MmgE/PrpD family protein, from the Sinorhizobium/Ensifer group; the chain shown may be one domain of it.
Target sequence: MHGISAEMVAVLTDAEIDMLRRVFEAICIEYDIPREGTRAEHLARFLMAAFSGSLSTEKSLLAAAHSFYLHHIADP
Starting binder, a minibinder of 82 residues: SSIEKEINRAIDKILAAEDASELIKEFAKLAKKARRRVLLKTLRRLARLGLKHAKSPVKSENINEMKEIVMIELLSKPPNDQ

The two are predicted to dock like this:
């Protein structure tokens, strides 16, 4: 039960899921991430967390994902 | 559908189990086979179950893990309206 990373997955509407999917797809294309596998799973978790944390527009999610991905590449 | 019924049974078993770790692996295999429509229905059911079992830490954790599995499949599958 305890641990570092208990995450709550918010209740999402169909429109919100489709928005997240569009962002997911765009980022996978931009950074050449296979849509299946560990890198895709990390991106999916990031997007779900970012949306829960109050980013609610496609533009804000895209900006956060670009920053997250570039940060993780640059940060050892 | 048969996959939908298997998924619903898997959820019931997971919520009844003291240790659901192997059951969740089976749930993940079923989710990979499910069409988008079934995954959306499953996500909505898991959301309702999360509200219902909010005071149970074990059930809530298992529900959240299942929601994550379903969301990953939903995000990685293209829309299929053909």
């Amino acid at each position: 039960m305890h641990g570092i990373s208990a995450e709550m997955v918010a209740v999402l509407t169909d429109a919100e899921i489709d928005m997240l999917r569009r962002v997911f797809e765009a980022i996978c294309i931009e950074y050449d991430i296979p849509r299946e596998g560990t890198r895709a799973e990390h991106l999916a978790r990031f997007l779900m967390a970012a949306f829960s944390g109050s980013l609610s527009t496609e533009k804000s999610l895209l900006a956060a994902a670009h920053s997250f991905y570039l940060h993780h590449i640059a940060d050892p | 559908s048969s996959i939908e019924k298997e998924i619903n049974r898997a959820i019931d078993k997971i919520l009844a189990a003291e240790d659901a770790s192997e059951l969740i692996k089976e749930f993940a295999k079923l989710a990979k086979k499910a069409r988008r429509r079934v995954l959306l229905k499953t996500l909505r059911r898991l959301a309702r179950l999360g509200l219902k079992h909010a005071k149970s830490p074990v059930k809530s954790e298992n529900i959240n893990e299942m929601k994550e599995i379903v969301m990953i499949e939903l995000l990685s599958k293209p829309p299929n309206d053909q």
The structures here are computed, and the effect of each swap is inferred from how favourably a predicted interface is judged; nothing is measured, and whether any of these designs really binds is unknown.

The first candidate carries two swaps, Leu43 to Val and Glu61 to Ile. Introducing them into the binder is predicted to decrease its affinity for the target, so the starting design remains the baseline. There, Leu43 on helix 3 lightly touches the target's Ile17, and Glu61 on helix 4 brushes the target's Met1. The model finds no reliable placement for the variant, so its new contacts can't be read. Valine's smaller side chain may fill the space near Ile17 less well, but the two swaps can't be separated.

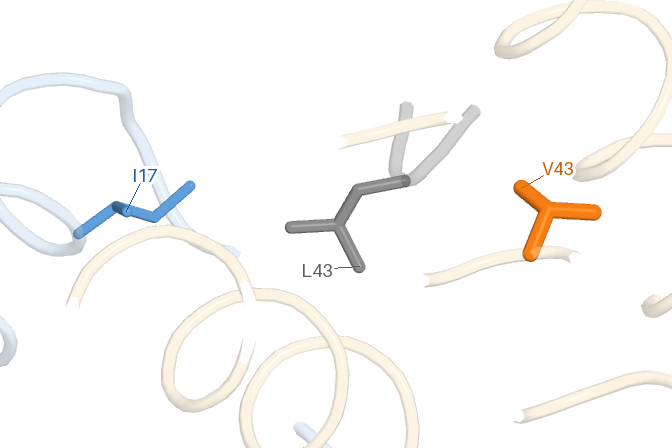
Close-up of Leu43 to Val laid onto the earlier design's pose, with the old side chain in gray, the new one in orange and the target's Ile17 in blue. The close-ups each come from a single predicted structure, whose polar contacts are dashed; the text counts only contacts that most of the models share.

The next candidate has Lys5 to Glu, on helix 1. Given this swap, it is expected to roughly equal the baseline in binding the target, and it is not carried forward. Neither the lysine nor the glutamate has a lasting contact with the target. Reversing a charge probably matters little here because the position lies away from the interface.

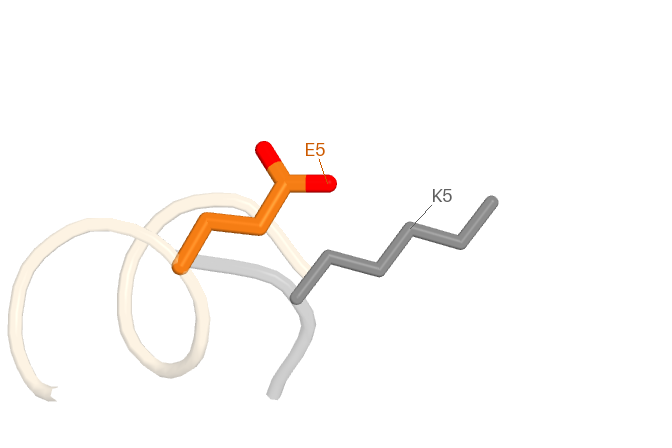
Close-up of Lys5 to Glu, with no target residue close enough to be drawn.

Glu61 to Leu and Lys67 to Arg come together on helix 4. The predicted consequence of the pair is binding preserved at about the same level, and the baseline stays. Glu61 gives up only its faint touch on the target's Met1. Residue 67 keeps its packing against the target's Val9, and as arginine it also hydrogen-bonds to the backbone of the target's Glu7, Met8 and Ala10. Those extra polar contacts bring no visible gain, and the contacts don't show why.

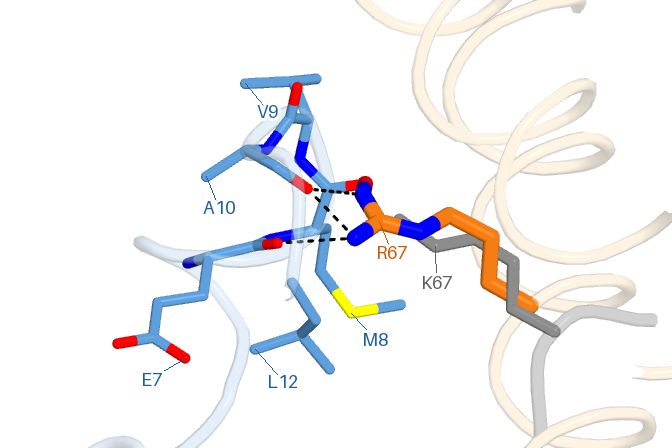
Close-up of Lys67 to Arg, with the target's Glu7, Met8, Val9, Ala10 and Leu12.

Next is Arg44 to Lys, on helix 3. Arg44 to Lys on the binder: predicted binding about flat vs. the baseline, which is kept. Arginine forms a salt bridge with the target's Asp14, and lysine forms one too. Elsewhere, the binder's Leu40 now packs against the target's Ile17. The likely reason for the even result is that both side chains bring the positive charge that Asp14 can pair with.

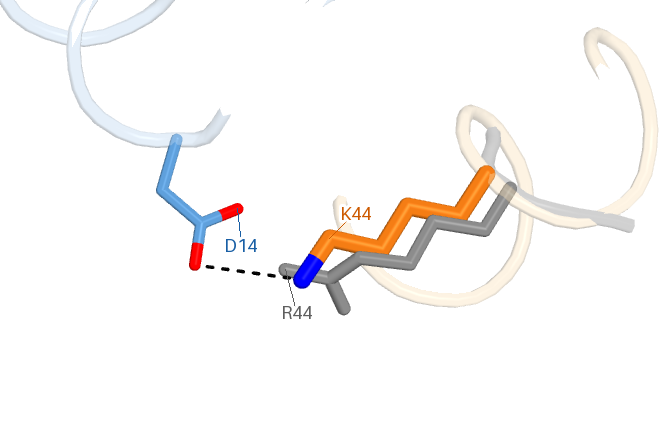
Close-up of Arg44 to Lys, with the target's Asp14.

Pro79 to Glu changes the loop after helix 4. The variant's predicted grip on the target is about as tight as before, and the baseline does not move. Pro79 packs against the target's Arg21, whereas Glu79 only grazes it. The opposite charges could in principle attract, but no salt bridge appears in the model. The contact at this spot seems to be one the interface can do without.

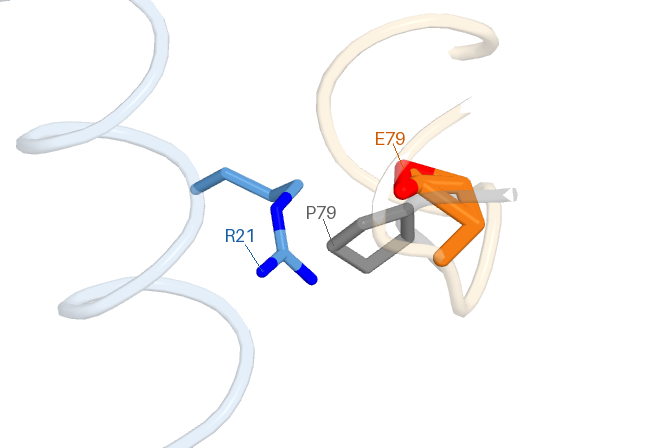
Close-up of Pro79 to Glu, with the target's Arg21.

Another candidate pairs Arg36 to Glu on helix 3 with Pro57 to Ile at helix 4. Introducing both is predicted to decrease the binder's affinity for the target by a large margin, and neither is kept. In the baseline, Arg36 forms a salt bridge with the target's Asp18, though it also sits near the like-charged Arg21. Pro57 has no lasting target contact. The variant has no dependable pose, but a glutamate facing Asp18 would probably replace attraction with repulsion. The share due to Ile57 remains unknown.

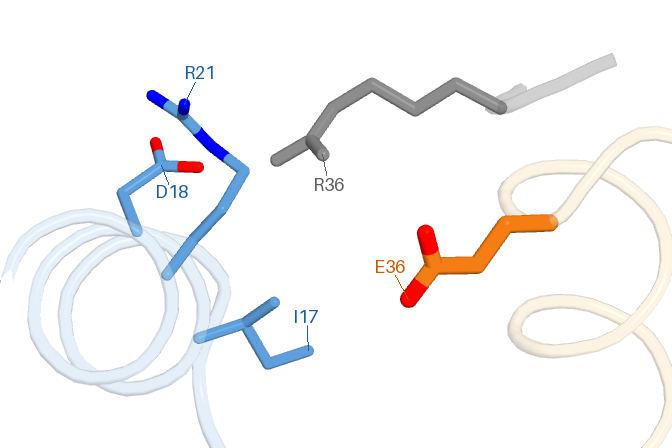
Close-up of Arg36 to Glu laid onto the earlier design's pose, with the target's Ile17, Asp18 and Arg21.

Glu68 to Pro is a single swap within helix 4. Given this change, the candidate is expected to fall far short of the baseline in binding the target, and the baseline stands. Glu68 packs against the target's Arg45 and forms a salt bridge with it. With proline the model no longer places the binder convincingly. Proline has no charge to offer Arg45 and tends to disrupt helices, so either effect, or both, could be behind the loss.

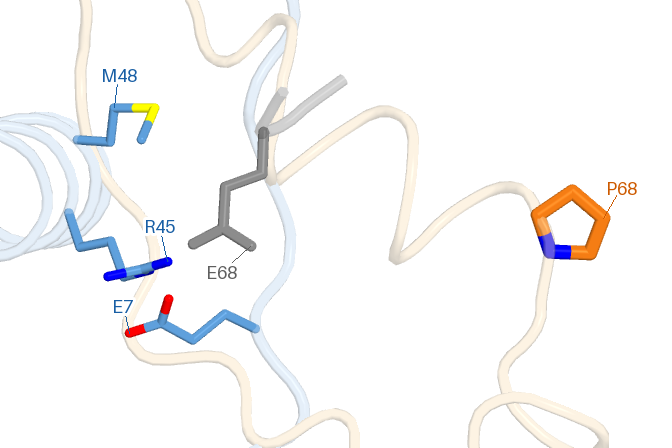
Close-up of Glu68 to Pro laid onto the earlier design's pose, with the target's Glu7, Arg45 and Met48.

Ser76 to Arg, at the end of helix 4, is combined with Pro79 to Ala in the loop. The predicted consequence of the two swaps is strengthened binding, by a clear margin, and this candidate becomes the new baseline. Ser76 makes only slight contact with the target's Phe24 and Arg35. Arg76 packs against Phe24, forms a salt bridge with the target's Glu36, and hydrogen-bonds with Arg35 through both its side chain and its backbone. Ala79 touches the target's Arg21 more lightly than proline does. The binder's Met71 gains packing on Ile17, while Ile72 loses its packing on Glu41. Arginine's charge beside Glu36 is a plausible source of the gain, though the swaps are not tested apart.

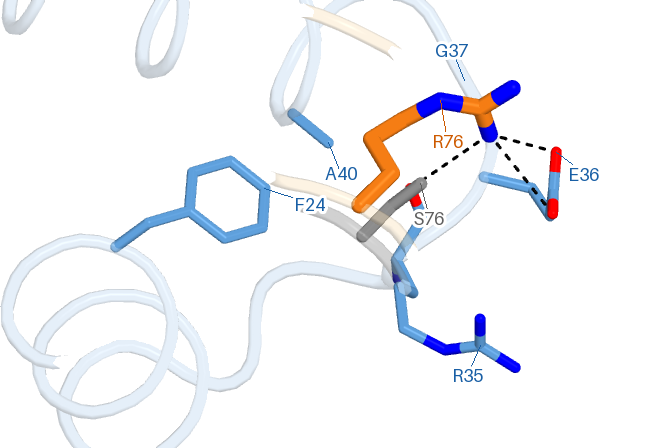
Close-up of Ser76 to Arg, with the target's Phe24, Arg35, Glu36, Gly37 and Ala40.

On this new baseline, Leu51 to Lys is tried on helix 3. Leu51 to Lys on the binder: predicted binding about flat vs. the baseline, and the swap is left out. Neither side chain holds a steady contact with the target in these models. That probably explains why trading a greasy residue for a charged one costs so little.

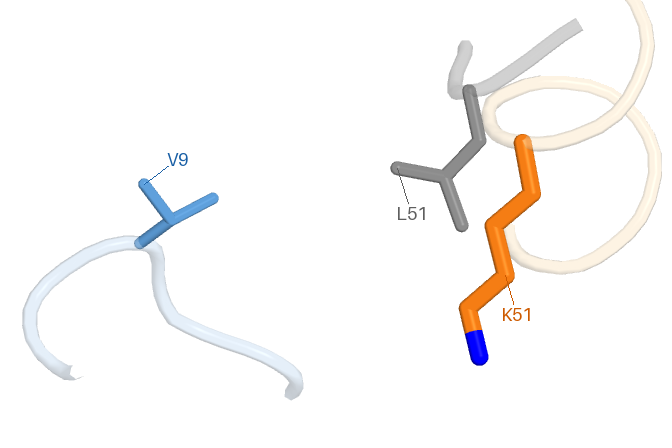
Close-up of Leu51 to Lys, with the target's Val9.

Val58 to Lys and Leu75 to Phe, both on helix 4, form the next candidate. Its predicted grip on the target is looser than before, and the baseline holds. Residue 58 has no steady target contact in either form. Leu75 packs among the target's Leu20, Arg21, Phe24 and Ala44; Phe75 keeps most of these, loses Arg21 and reaches Met48. Nearby, Arg76 gains a salt bridge with Glu41 but gives up its packing on Phe24 and its side-chain hydrogen bond to the backbone of Arg35. The bulkier phenylalanine may be disturbing its neighbour, although Lys58 is also present.

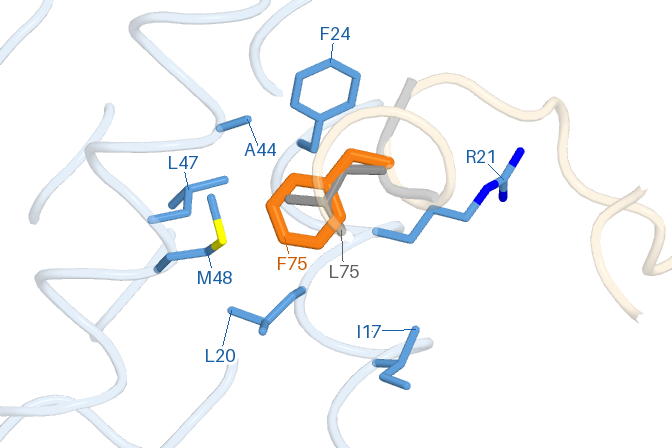
Close-up of Leu75 to Phe, with the target's Ile17, Leu20, Arg21, Phe24, Ala44, Leu47 and Met48.

Leu40 to Arg on helix 3 is joined by Leu75 to Tyr on helix 4. Introducing the pair is predicted to decrease the binder's affinity for the target by a large margin, so both are dropped. In the baseline, Leu40 lightly touches the target's Asp14 and Ile17, and Leu75 sits in the same greasy surroundings as before. No trustworthy pose emerges for the variant. Tyrosine brings both bulk and a polar group to a mostly nonpolar spot, which may hurt, but Arg40 could be equally responsible.

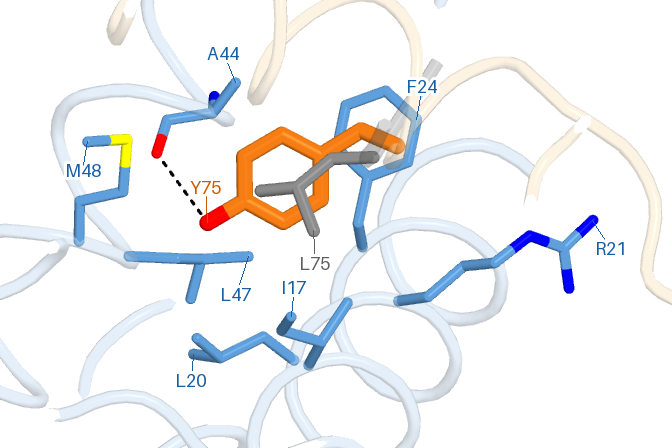
Close-up of Leu75 to Tyr, with the target's Ile17, Leu20, Arg21, Phe24, Ala44, Leu47 and Met48.

The next candidate has Leu74 to Phe on helix 4 and Ala79 to Asp in the loop. Given these swaps, it is expected to fall far short of the baseline in binding the target, and the baseline is retained. Both original residues make only light contact with the target's Arg21. The variant's placement is unreliable, and such faint starting contacts don't explain so large a drop. The added size at position 74 is one possible cause, but the pair leaves it open.

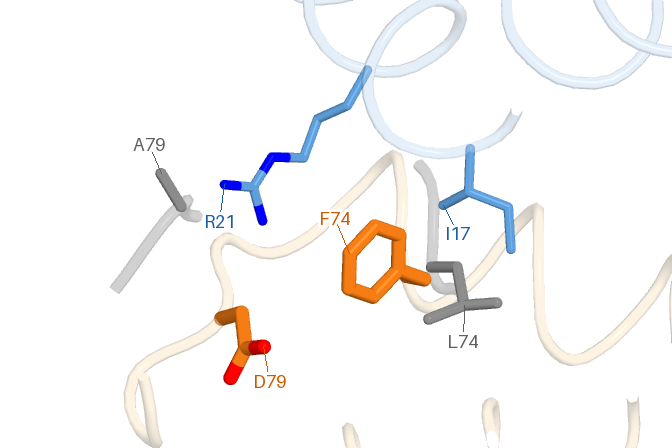
Close-up of Leu74 to Phe and Ala79 to Asp, with the target's Ile17 and Arg21.

Ala47 to Lys and Leu51 to Val both fall on helix 3. The predicted consequence is weakened binding, and the baseline is unchanged. Ala47 packs against the target's Val11, but Lys47 holds no steady contact at all. Residue 51 has none before or after. A long, charged side chain probably suits this nonpolar neighbourhood less well than a small alanine, though Val51 can't be wholly excluded.

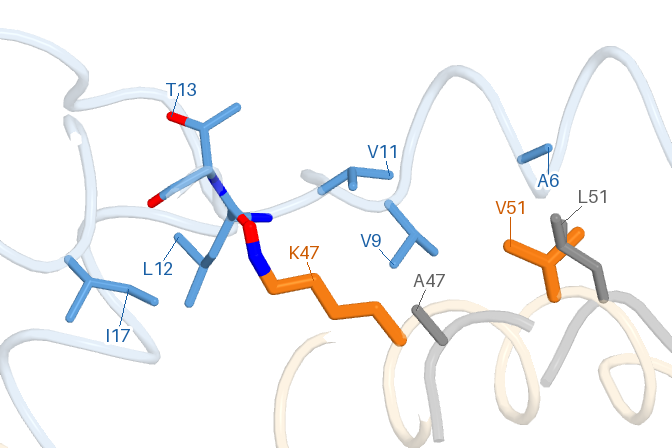
Close-up of Ala47 to Lys and Leu51 to Val, with the target's Ala6, Val9, Val11, Leu12, Thr13 and Ile17.

Two neighbours on helix 3 change together: Leu43 to Arg and Arg44 to Gln. The pair on the binder: predicted binding far down vs. the baseline, which stays in place. Leu43 lightly touches the target's Ile17, and Arg44 holds its salt bridge with Asp14. The variant's pose can't be trusted. Glutamine is uncharged and can't form that salt bridge, which fits with lysine being tolerated at 44 earlier, but Arg43 may also contribute.

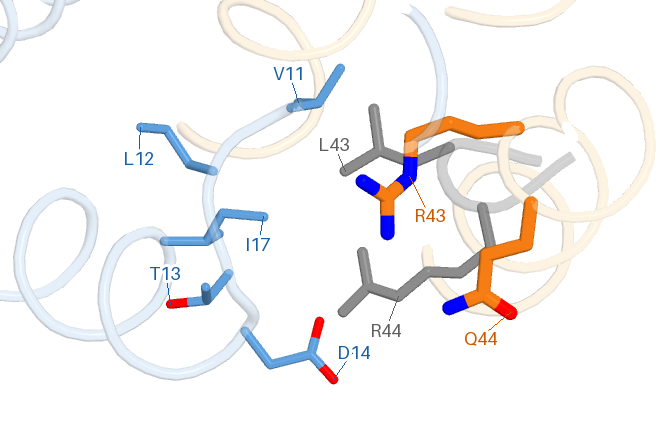
Close-up of Arg44 to Gln and Leu43 to Arg, with the target's Val11, Leu12, Thr13, Asp14 and Ile17.

Met71 to Ser on helix 4 comes with Pro78 to Asp in the loop. This variant's predicted grip on the target is much looser than before, and it is set aside. Met71 packs against the target's Leu12, Ile17 and Met48, while Pro78 only skims Arg21 and Arg35. The model gives no firm pose for the variant. Serine is small and polar, so it likely leaves the greasy surface around Met71 poorly covered; the effect of Asp78 is not isolated.

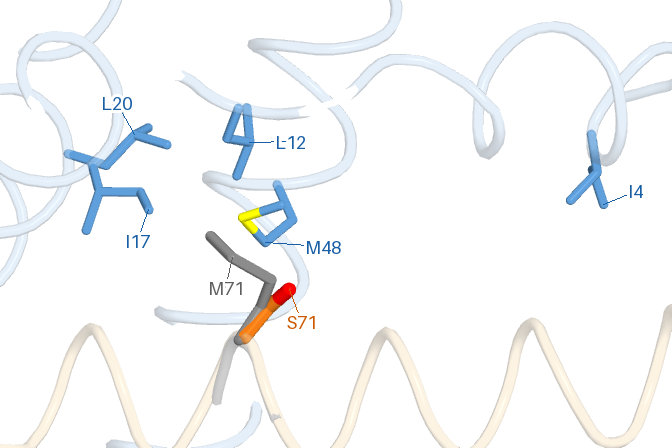
Close-up of Met71 to Ser, with the target's Ile4, Leu12, Ile17, Leu20 and Met48.

Leu40 to Met on helix 3 is paired with Lys77 to Pro in the loop. Introducing both is predicted to decrease the binder's affinity for the target, and the baseline remains. Leu40 lightly touches the target's Asp14 and Ile17, and the backbone of Lys77 hydrogen-bonds to Arg21. The variant has no settled pose. Since methionine is also nonpolar, the stiff proline may be the more disruptive change, but the pair doesn't settle it.

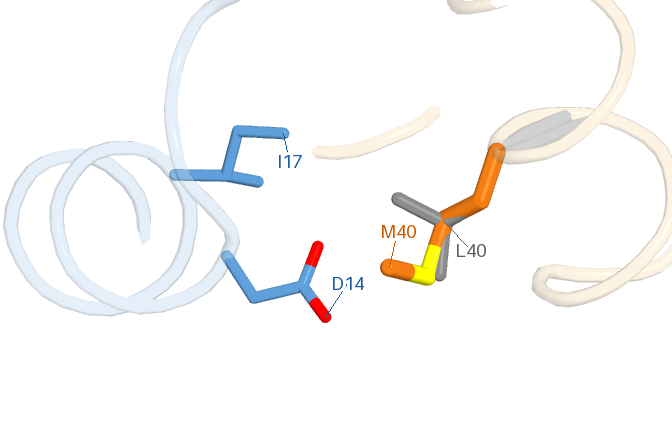
Close-up of Leu40 to Met laid onto the earlier design's pose, with the target's Asp14 and Ile17.

Lys67 to Ile is a lone swap on helix 4. Given this change, the candidate is expected to surpass the baseline in binding the target by a wide margin, and it becomes the new baseline. Lys67 only grazes the target's Ala10, whereas Ile67 packs against Ala6. On helix 3, Leu43 and Ala47 now pack on the target's Val9, and Arg44 hydrogen-bonds to that residue's backbone. Met71 loses its packing on Ile17. A nonpolar side chain probably suits this nonpolar patch better than a charged one.

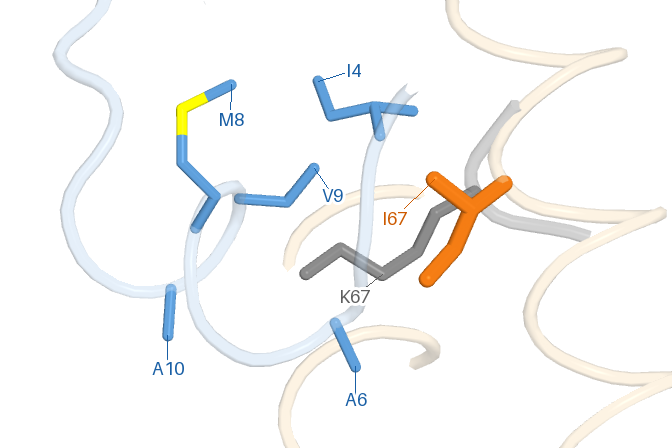
Close-up of Lys67 to Ile, with the target's Ile4, Ala6, Met8, Val9 and Ala10.

Asp12 to Glu is a swap on helix 1. Its predicted consequence is binding preserved at about the same level, and the baseline is kept. Neither residue has a steady target contact, and both carry the same negative charge, so little change is unsurprising.

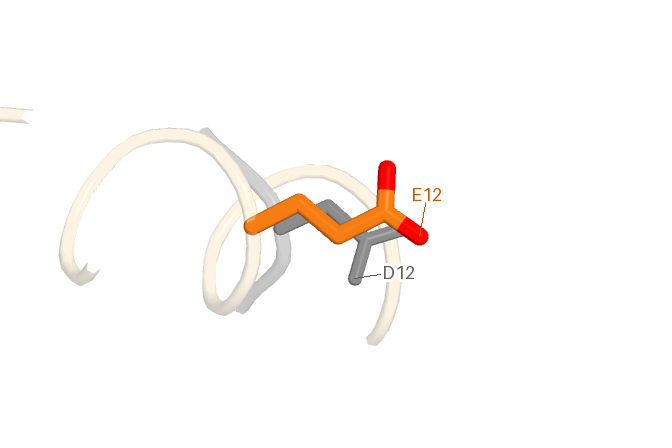
Close-up of Asp12 to Glu, with no target residue close enough to be drawn.

Leu43 to Phe is tested alone on helix 3. Leu43 to Phe on the binder: predicted binding far down vs. the baseline, which is not replaced. Leu43 packs on the target's Val9; Phe43 packs on Val9, Leu12 and Ile17. Ile67 also gains packing on Val9, and Arg76 on Arg35. The contacts therefore don't explain the drop. The larger aromatic ring may fit at a cost that a list of contacts doesn't show.

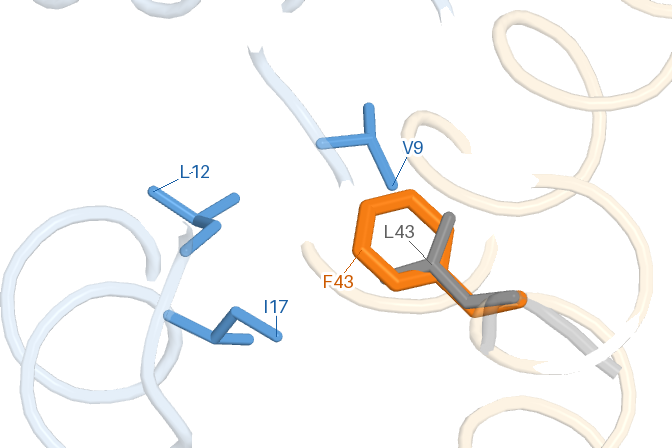
Close-up of Leu43 to Phe, with the target's Val9, Leu12 and Ile17.

The best design overall is the candidate with Lys67 to Ile, built on Ser76 to Arg and Pro79 to Ala. It is predicted to bind far better than the starting design.
Final binder: SSIEKEINRAIDKILAAEDASELIKEFAKLAKKARRRVLLKTLRRLARLGLKHAKSPVKSENINEMIEIVMIELLRKPANDQ

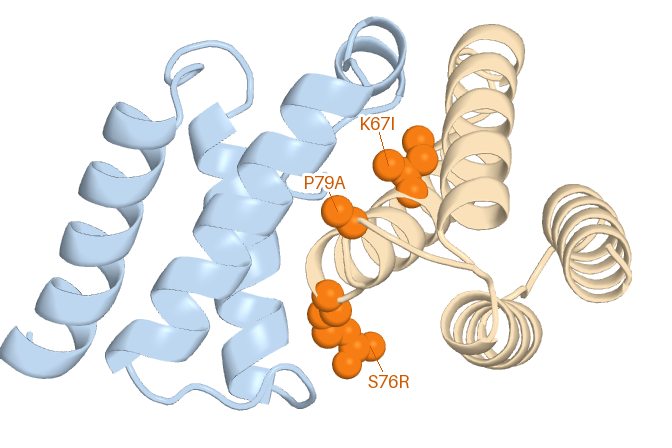
The whole final complex, with the target in pale blue, the binder in pale orange and the side chains that differ from the start as orange spheres.

What this target wants, as far as the predictions go, is a greasy core on helices 3 and 4 with well-placed charges around it. Position 67 gives the clearest lesson: isoleucine is strongly favored over lysine, while arginine, tried alongside another swap, brings no gain. Leucine is favored at 43, where phenylalanine alone is costly despite its added contacts; valine and arginine also fare worse there, but only in pairs. Leu74, Leu75 and Met71 cover the target's nonpolar surface, including Ile17, Leu20, Phe24 and Met48. Larger aromatics at 74 and 75 and a small polar residue at 71 all come with losses, always beside a second swap. Ala47 likewise looks better small and nonpolar than as lysine.

The charges should match the target's. Position 44 wants a positive side chain for Asp14, and lysine serves about as well as arginine. Arg36 faces Asp18, and a glutamate there is best avoided, though that evidence comes from a pair. Glu68 answers Arg45, and proline in its place is strongly disfavored. Arg76 looks useful near Phe24 and Glu36, with the caveat that it arrived together with Ala79. Positions 5 and 12 tolerate the swaps tried, as did 51 before Ile67 was in place; in the final model Leu51 packs on the target's Glu7, so that freedom may not last.